Mutating a minibinder against D-aminoacyl-tRNA deacylase

The target is a eukaryotic D-aminoacyl-tRNA deacylase: MRAVIQRVTSANVTVNSQKISSISQGLVVFIGINKDDTIMDVDNLVKTIAKLRIFDELKDGEQKRWRQTIKDIQGEILCISQFTLQAKLKKSKPDFHTAAKGPEAKILYTEILNGLQKILGEDKIKDGVFGAMMKVHLVNDGPVTINYDTRL

The starting minibinder is: GRALTITEGPDAVLDMVAELAGLPGLYELPAPPASDKRRQRVTLELFSVEPDDPEEALEAARIRAVIEDVD

Computed backbone of the complex, before any changes:
């Protein structure tokens, strides 16, 4: 399971020019589900996101670099499914055969949302529209980008 | 699991787009803003699931990103 984790001051998703969801400070997490992923990969990703210390702490007037988690800052997460994170080259062409198909991908994607909601609260976890063309609007913070793979 | 990359600073926005594309040449970027490296507005056009038709899958894999200064 691949993830791209982006630190943001804000983000939202639009579909057909309608805002579907929005977050303030936190993370946008782009998720590419592999056809061979299981609930163990879900659990791995959820725990990794929850424990990730990439937020600064203001303590005694000093900025302490990367001391806090998403939970510590009471931050929000916007999750986006993105199959191209499973891209490969086959005969010098893009190939996505290792990406989970829509129904299987949706099951595991829903389990990721549920896992994050258990840790952060239901109101802290937002998503787009599964299977839609989406516009993701974000304001970078840092910027900070983490590229992660549960399978390695 | 493993972090493949951890990128901070101006290049992180380009790393985000490149990773989302999954392959070189599946994305189009304007030149990055020169003046504010900590915060940029980014707009991404994404399709969340691979279409069943391979030709549709290639088109859906195209990522368009717009990067703007924050006022």
């Amino acid at each position: 399971m691949r993830a791209v984790i982006q630190r943001v001051t804000s983000a939202n998703v639009t579909v057909n020019s309608q805002k579907i969801s929005s977050i303030s400070q936190g993370l946008v997490v782009f998720i590419g589900i592999n056809k061979d992923d299981t609930i163990m990969d879900v659990d791995n990703l959820v725990k990794t996101i929850a424990k990730l210390r990439i937020f600064d702490e203001l303590k005694d007037g000093e900025q302490k670099r990367w001391r806090q988690t998403i939970k510590d800052i009471q931050g929000e997460i916007l999750c986006i499914s993105q199959f191209t994170l499973q891209a490969k080259l086959k005969k010098s062409k893009p190939d996505f055969h290792t990406a989970a198909k829509g129904p299987e991908a949706k099951i595991l994607y829903t389990e990721i949302l549920n896992g994050l909601q258990k840790i952060l609260g239901e109101d802290k976890i937002k998503d787009g529209v599964f299977g839609a063309m989406m516009k993701v609007h974000l304001v970078n913070d840092g910027p900070v980008t983490i590229n992660y793979d549960t399978r390695l | 699991g493993r972090a493949l990359t951890i990128t901070e600073g101006p290049d992180a926005v380009l790393d985000m787009v490149a990773e989302l594309a999954g392959l070189p040449g599946l994305y189009e970027l304007p030149a990055p803003p020169a003046s504010d490296k900590r915060r940029q507005r980014v707009t991404l056009e994404l399709f969340s699931v691979e279409p069943d038709d391979p030709e549709e899958a290639l088109e859906a894999a195209r990522i368009r990103a717009v990067i703007e200064d924050v006022d």

All structures and binding effects here come from computation, not experiment.

Variant T5K+R41K+L46R+F47L is predicted to be a severely compromised binder next to the starting design, which remains the reference. It cannot be placed reliably, so its contacts are unknown. The binder's original Leu46 rests against target Phe30 and Gln82, where burying an arginine could be costly.

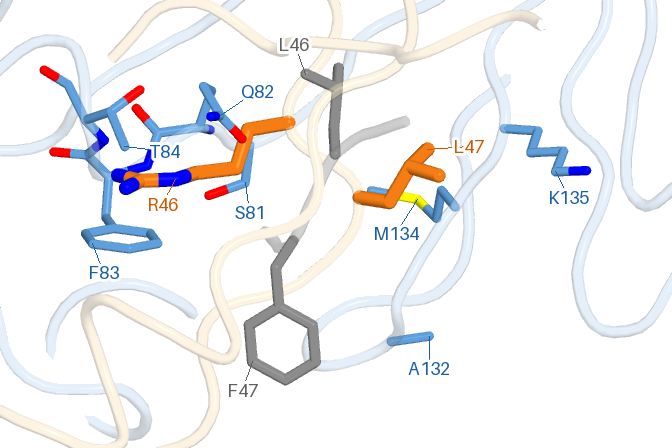
L46R+F47L overlaid on the earlier pose near target Gln82 and Met134, with old side chains gray, new ones orange and target residues blue. In every panel, a dashed line is a polar contact in that particular model; the description keeps to bonds found in a majority of the models.

Carrying V42L+E50M+P51H, the binder is expected to be weaker than the reference. Binder position 42 keeps its hold on target Leu138, and His51 finds no stable partner. Binder Met50 still meets target Phe83 and Phe96 but gives up the salt bridge to Lys101, while binder Ala60 leaves Phe83. No single cause stands out.

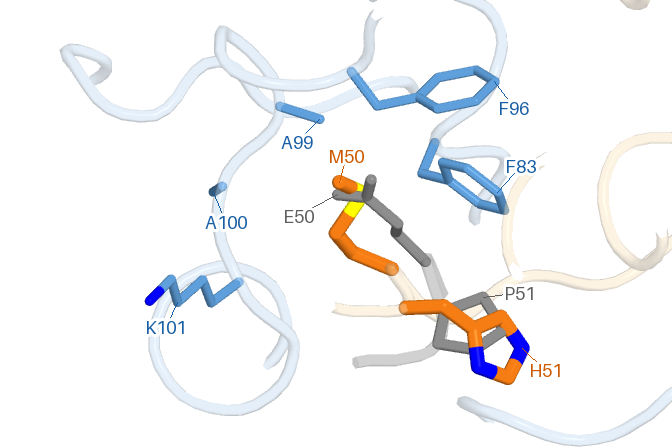
E50M+P51H beside target Phe83, Phe96 and Lys101.

In silico, the R2E+A3P+F47Q variant's affinity improves, making it the new reference. Binder Pro3 takes over from position 2 the backbone hydrogen bond to target Asp149 and the contact with Leu152; proline's rigidity may steady this end. Binder Gln47 stays against target Met133 but lets go of Ala132.

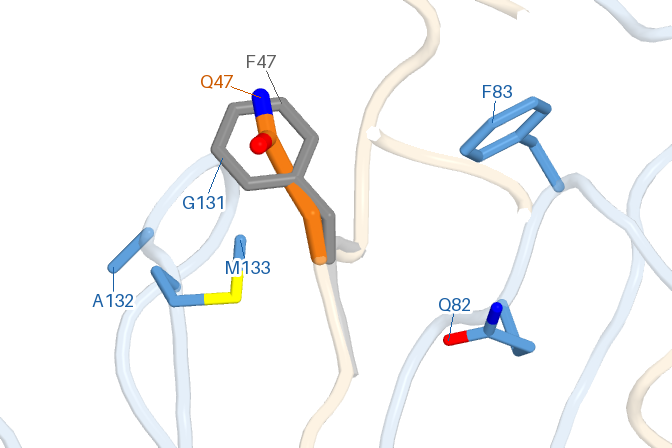
F47Q beside target Ala132 and Met133.

Variant T5N+I6H+L44I is modelled as a much poorer binder. Binder positions 5 and 44 keep their backbone bonds, but Ile44 no longer reaches target Phe30. Binder His6 puts a polar ring against target Trp66 and Ile146, which probably prefer isoleucine, and binder Pro3 loses its hold.

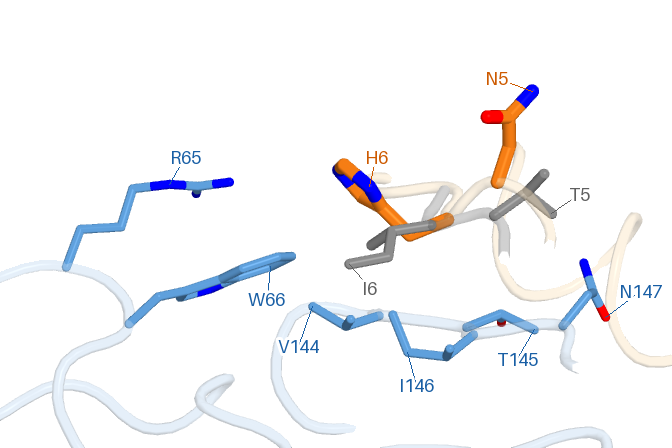
I6H+T5N near target Trp66, Ile146 and Asn147.

With T7I+V13T+V49A+E50L, the binder is predicted to be stronger, and all four mutations carry forward. Binder Thr13 adds a hydrogen bond to target Asn140, and Leu50 offers target Phe83 and Phe96 a nonpolar partner in place of glutamate. Either could help. Binder Ile7 preserves the backbone pairing, while Ala49 keeps target Phe130 but drops Gly131.

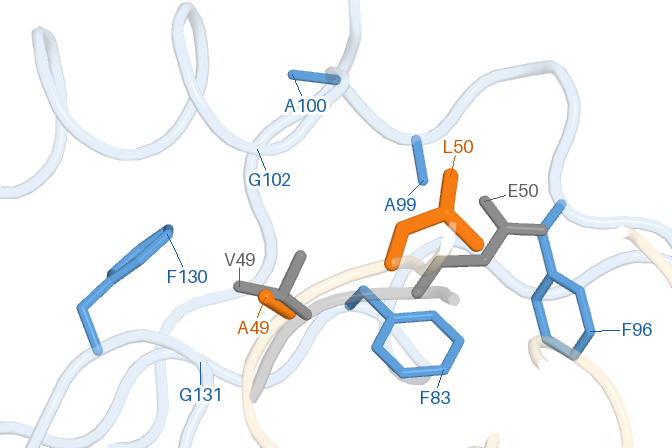
E50L+V49A among target Phe83, Phe96 and Phe130.

The E19A+G25E+L29V+D36T variant's computed affinity rises, so it becomes the reference. Binder Ala19 gives up a salt bridge to target Arg2, which appears dispensable. Binder Glu25 reaches target Pro94 where glycine had no lasting contact, possibly compensating. The binder's Val29 and Thr36 stay off the interface.

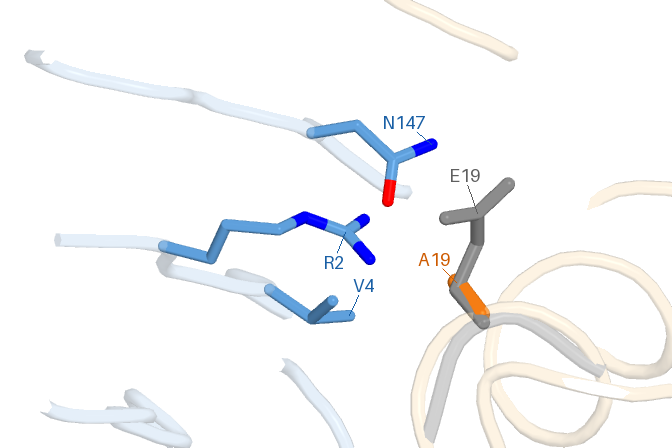
E19A near target Arg2, Val4 and Asn147.

Variant L20I+L26N+L46Y+S48L behaves in prediction as a badly compromised binder. Binder Ile20 gains target Val4 and Tyr46 hydrogen bonds to target Gln82. However, binder Asn26 largely withdraws from target Pro94 and Phe96, and Leu48 loses serine's hydrogen bond to the target's Gly131 backbone. Those losses may outweigh the gains.

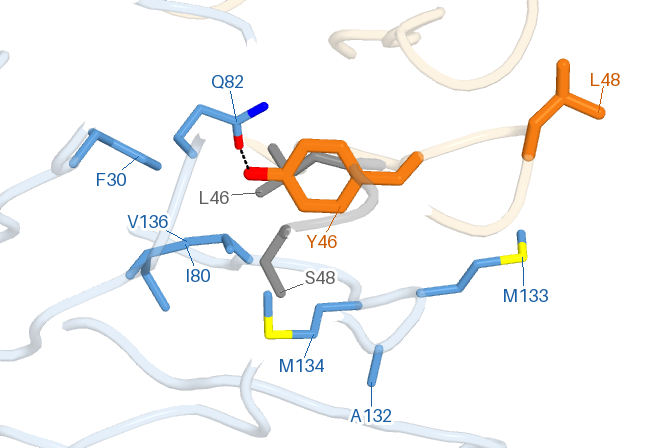
L46Y+S48L near target Gln82, Met133 and Met134.

Carrying M16L+E25G+L26Q+L50Y, the binder is expected to be far weaker than the reference. Binder Tyr50 reaches widely, even bonding to the target's Ile33 backbone, but leaves Phe96. Binder positions 25 and 26 both detach from target Pro94, and Leu16 trades target Val4, Leu138 and Thr145 for Phe30. Uncovering the Pro94 and Phe96 patch is a plausible cost.

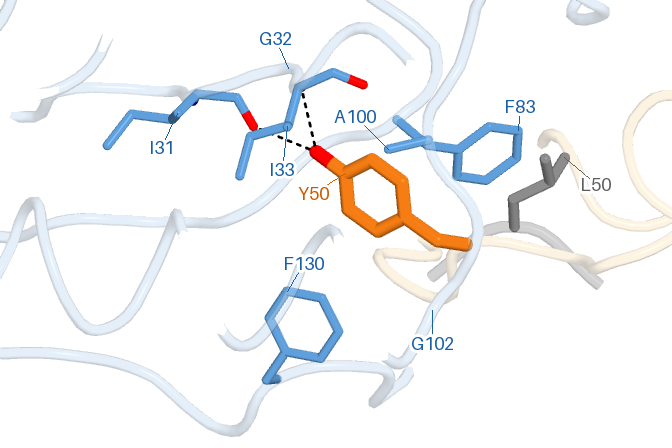
L50Y among target Ile33, Phe83 and Phe130.

In silico, the I6E+I7L+L20E+L44F variant's affinity falls steeply, and no dependable complex emerges. In the reference, binder Ile6 lies against target Trp66 and Ile146, while binder Leu20 and Leu44 share target Phe30. Putting carboxylates into these greasy sites is probably unfavorable, and the larger ring at 44 might add crowding.

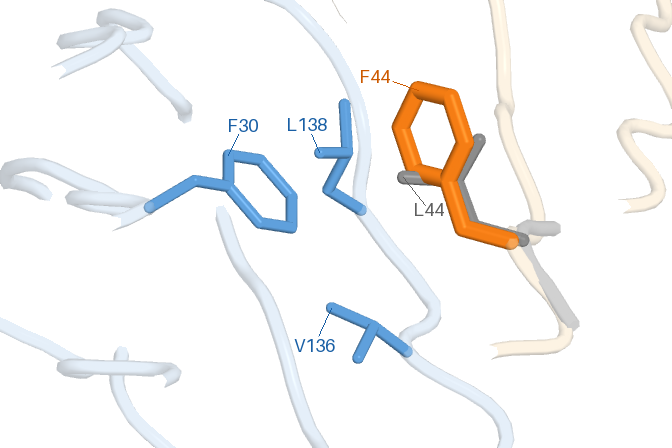
L44F beside target Phe30, Val136 and Leu138.

Variant T13V+E25G+A49V, which undoes three accepted mutations, is predicted to be a poorer binder. Binder Val13 swaps the hydrogen bond to target Asn140 for contact with Pro143, and Gly25 loses target Pro94. Binder Val49 regains target Gly131, apparently too little to compensate. This supports the three accepted residues as a group.

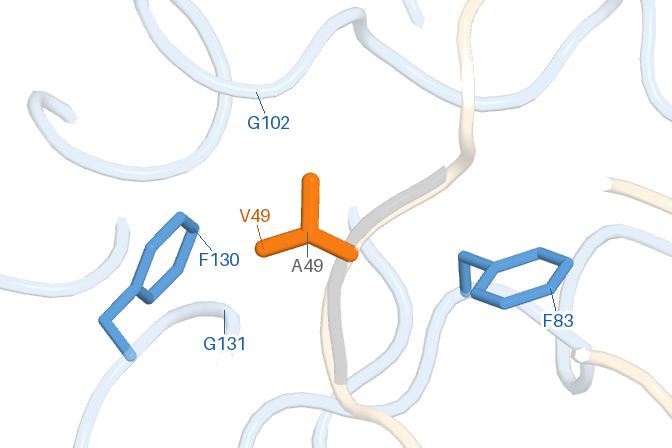
A49V beside target Phe130 and Gly131.

With E8W+A12K+L20Y+S48H, modelled binding is much weaker than the reference's. Binder Trp8 cannot keep the salt bridge to target Arg65, and Lys12 loses alanine's close fit with target Pro143 and Thr145. Binder Tyr20 and His48 find new hydrogen bonds, to target Gln6 and Ser81 among others, but their bulk may disturb the surrounding fit.

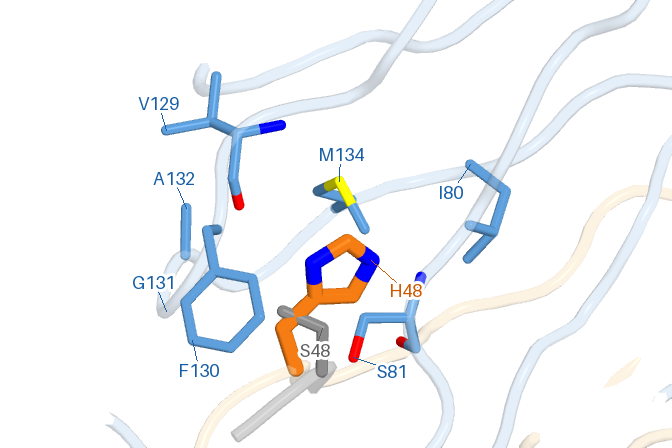
S48H among target Ile80, Ser81 and Phe130.

The P30K+A34F+E59R variant's predicted affinity improves, and it takes over as the reference. None of these binder positions has a lasting target contact before or after. Binder Ala12 picks up target Val144, but the contacts do not really explain the gain.

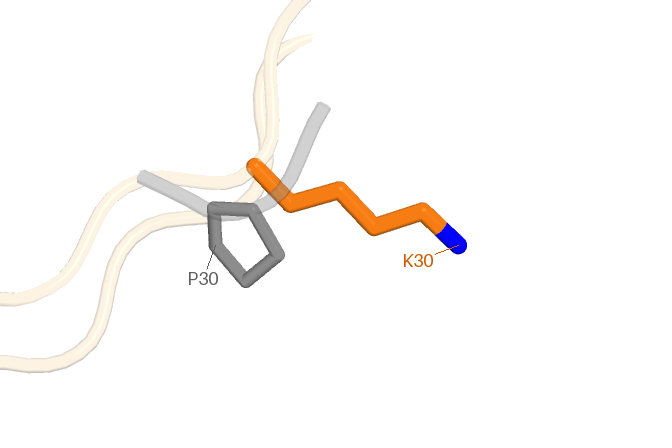
P30K, with no target residue near enough to draw.

Variant E8D+Q40E+V42T+Q47L is computed to be a greatly compromised binder. The mutated positions keep their contacts, including binder Asp8's salt bridge to target Arg65, and Thr42 and Leu47 add target Asn140 and Ala132, respectively. The damage may be indirect, since hydrogen bonds vanish from binder Gly9 to target Pro143 and from binder Asp15 to target Asn147.

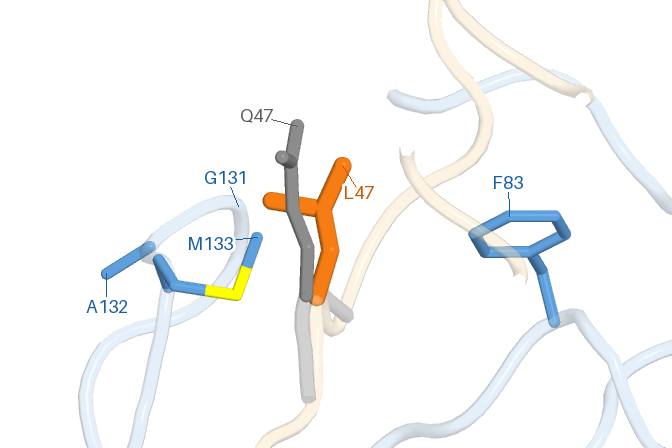
Q47L beside target Ala132 and Met133.

Carrying A12R+A19E+R39L+L44A, the binder is predicted to be far weaker, and its placement is uncertain. The reference's Ala12 sits tightly against target Pro143 and Val144, probably leaving no room for arginine. Trimming binder Leu44 would also remove the side chain that meets target Phe30.

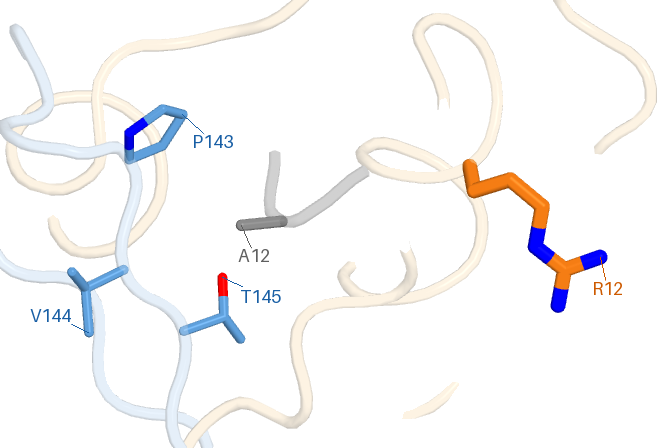
A12R overlaid on the earlier pose beside target Pro143, Val144 and Thr145.

In silico, the A19K+K37D+R39I+L46K variant's affinity declines relative to the reference. Binder Lys46 hydrogen bonds to target Ser81 and Gln82 but brings a charge into largely nonpolar surroundings, a possible penalty. Binder Lys19 gains target Asn147, while Ile39 leaves target Thr9 and the neighboring binder Arg38 loses its backbone bond to target Gly142.

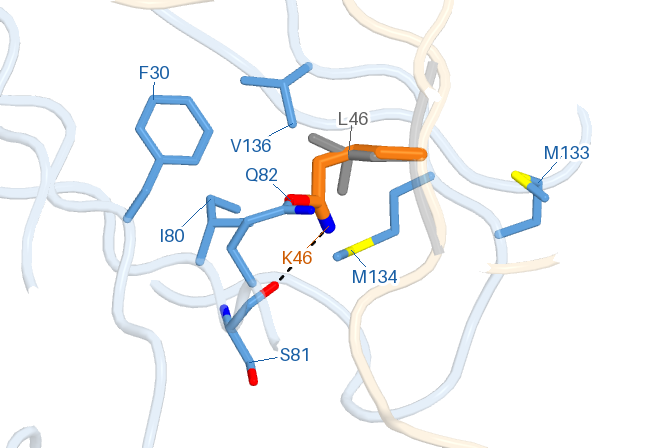
L46K among target Ile80, Ser81 and Gln82.

Variant T13G+Q40N+Q47Y is modelled as a weaker binder. Binder Asn40 still bonds to target Asn140, and Tyr47 extends over target Gly131 and Ala132. Binder Gly13, however, loses the hydrogen bond to Asn140, as valine did, which again suggests that threonine's hydroxyl is useful.

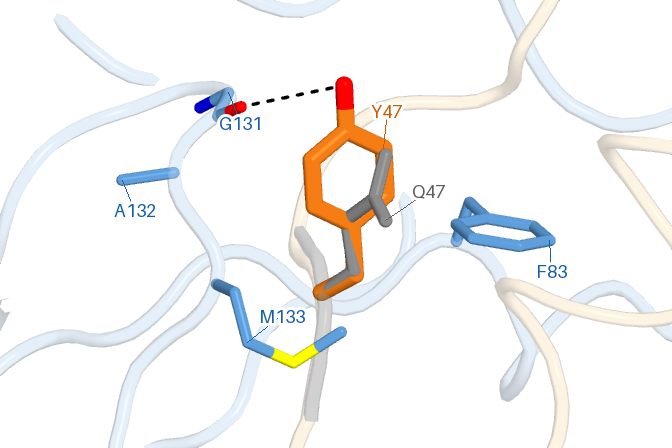
Q47Y beside target Gly131, Ala132 and Met133.

With L23G+L46V+L50D+D52R, binding is expected to be weaker than the reference's. Binder Gly23 abandons target Ala87, Lys88, Leu89 and Pro94, Val46 falls short of target Gln82, and Asp50 leaves target Phe83 and Phe96. Binder position 52 remains unengaged. Losing the leucines' nonpolar surface is the likely cost.

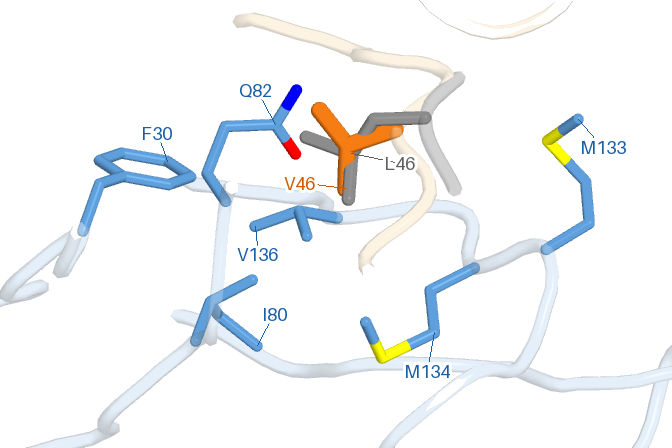
L46V near target Phe30, Gln82 and Met134.

The A12L+R41E+S48Y variant's computed affinity drops sharply. Binder Tyr48 adds hydrogen bonds to target Tyr109 and Asp127, and Glu41 bonds to target His137. Yet binder Leu12 loses alanine's contacts with target Pro143, Val144 and Thr145. Every design enlarging binder position 12 or 48 fares badly, suggesting that both need small residues.

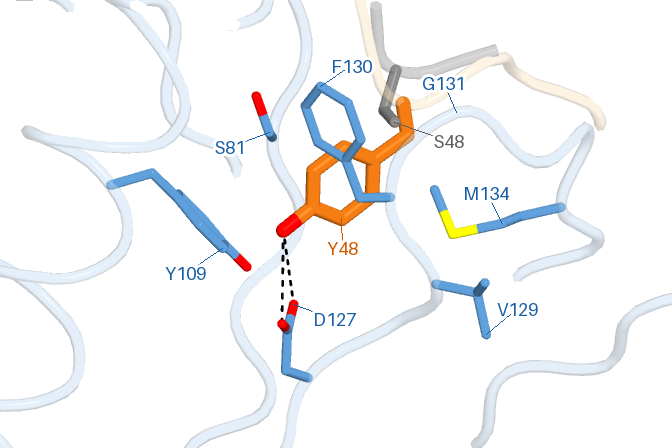
S48Y among target Ser81, Tyr109 and Asp127.

Variant L4S+E45D+A57P+A60T is predicted to be a much poorer binder. Binder Asp45 forms a salt bridge to target Lys135, and Pro57 keeps target Phe96. But binder Ser4 loses target Ile146, Thr60 leaves target Phe83, and Pro3 slips off target Leu152. The new charge pair seemingly cannot replace that hydrophobic contact.

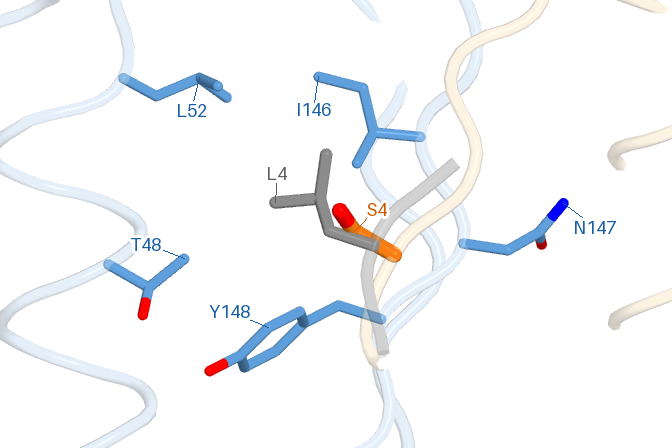
L4S near target Ile146 and Tyr148.

The best design overall combines R2E+A3P+F47Q, T7I+V13T+V49A+E50L, E19A+G25E+L29V+D36T and P30K+A34F+E59R. Its interface is modelled with confidence, and it is predicted to bind far better than the start.

Its sequence is: GEPLTIIEGPDATLDMVAALAGLPELYEVKAPPFSTKRRQRVTLELQSALPDDPEEALRAARIRAVIEDVD

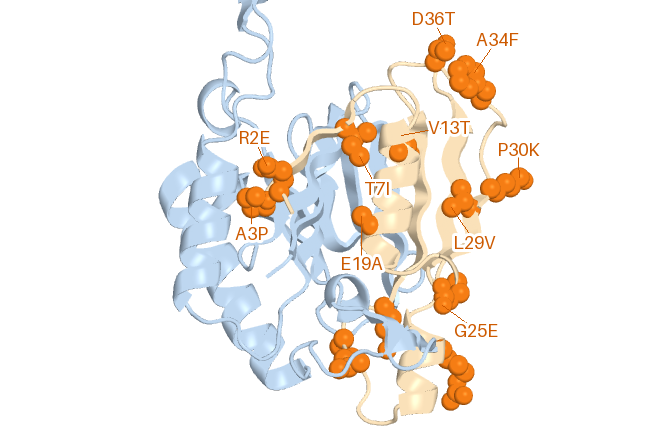
The final complex, with the target pale blue, the binder pale orange and side chains that differ from the start as orange spheres.

The predictions favor a binder that pairs backbones with the target along two strands: binder residues 3 to 9 beside target Pro143 to Asp149, and binder residues 38 to 46 beside target Met134 to Gly142. Mutations always come in groups here, so individual side-chain preferences are inferences.

Around that framework, the favored side chains are mostly aliphatic. Binder Leu4 and Ile6 cover target Ile146, Tyr148 and Trp66; binder Met16 meets target Val4; binder Leu20 and Leu44 share target Phe30; and binder Leu46 lies by target Gln82 and Met134. The binder's Leu23, Leu26, Leu50 and Ala60 cover the target's Phe83, Pro94 and Phe96. The polar residues worth keeping are binder Glu8 for target Arg65, Thr13 for target Asn140, and Ser48 for the target's Gly131 backbone.

The predictions disfavor enlarging binder Ala12 or Ser48, and shrinking the hydrophobic anchors or making them polar or charged. They also argue against trading an existing close fit for a bulky residue's extra contacts.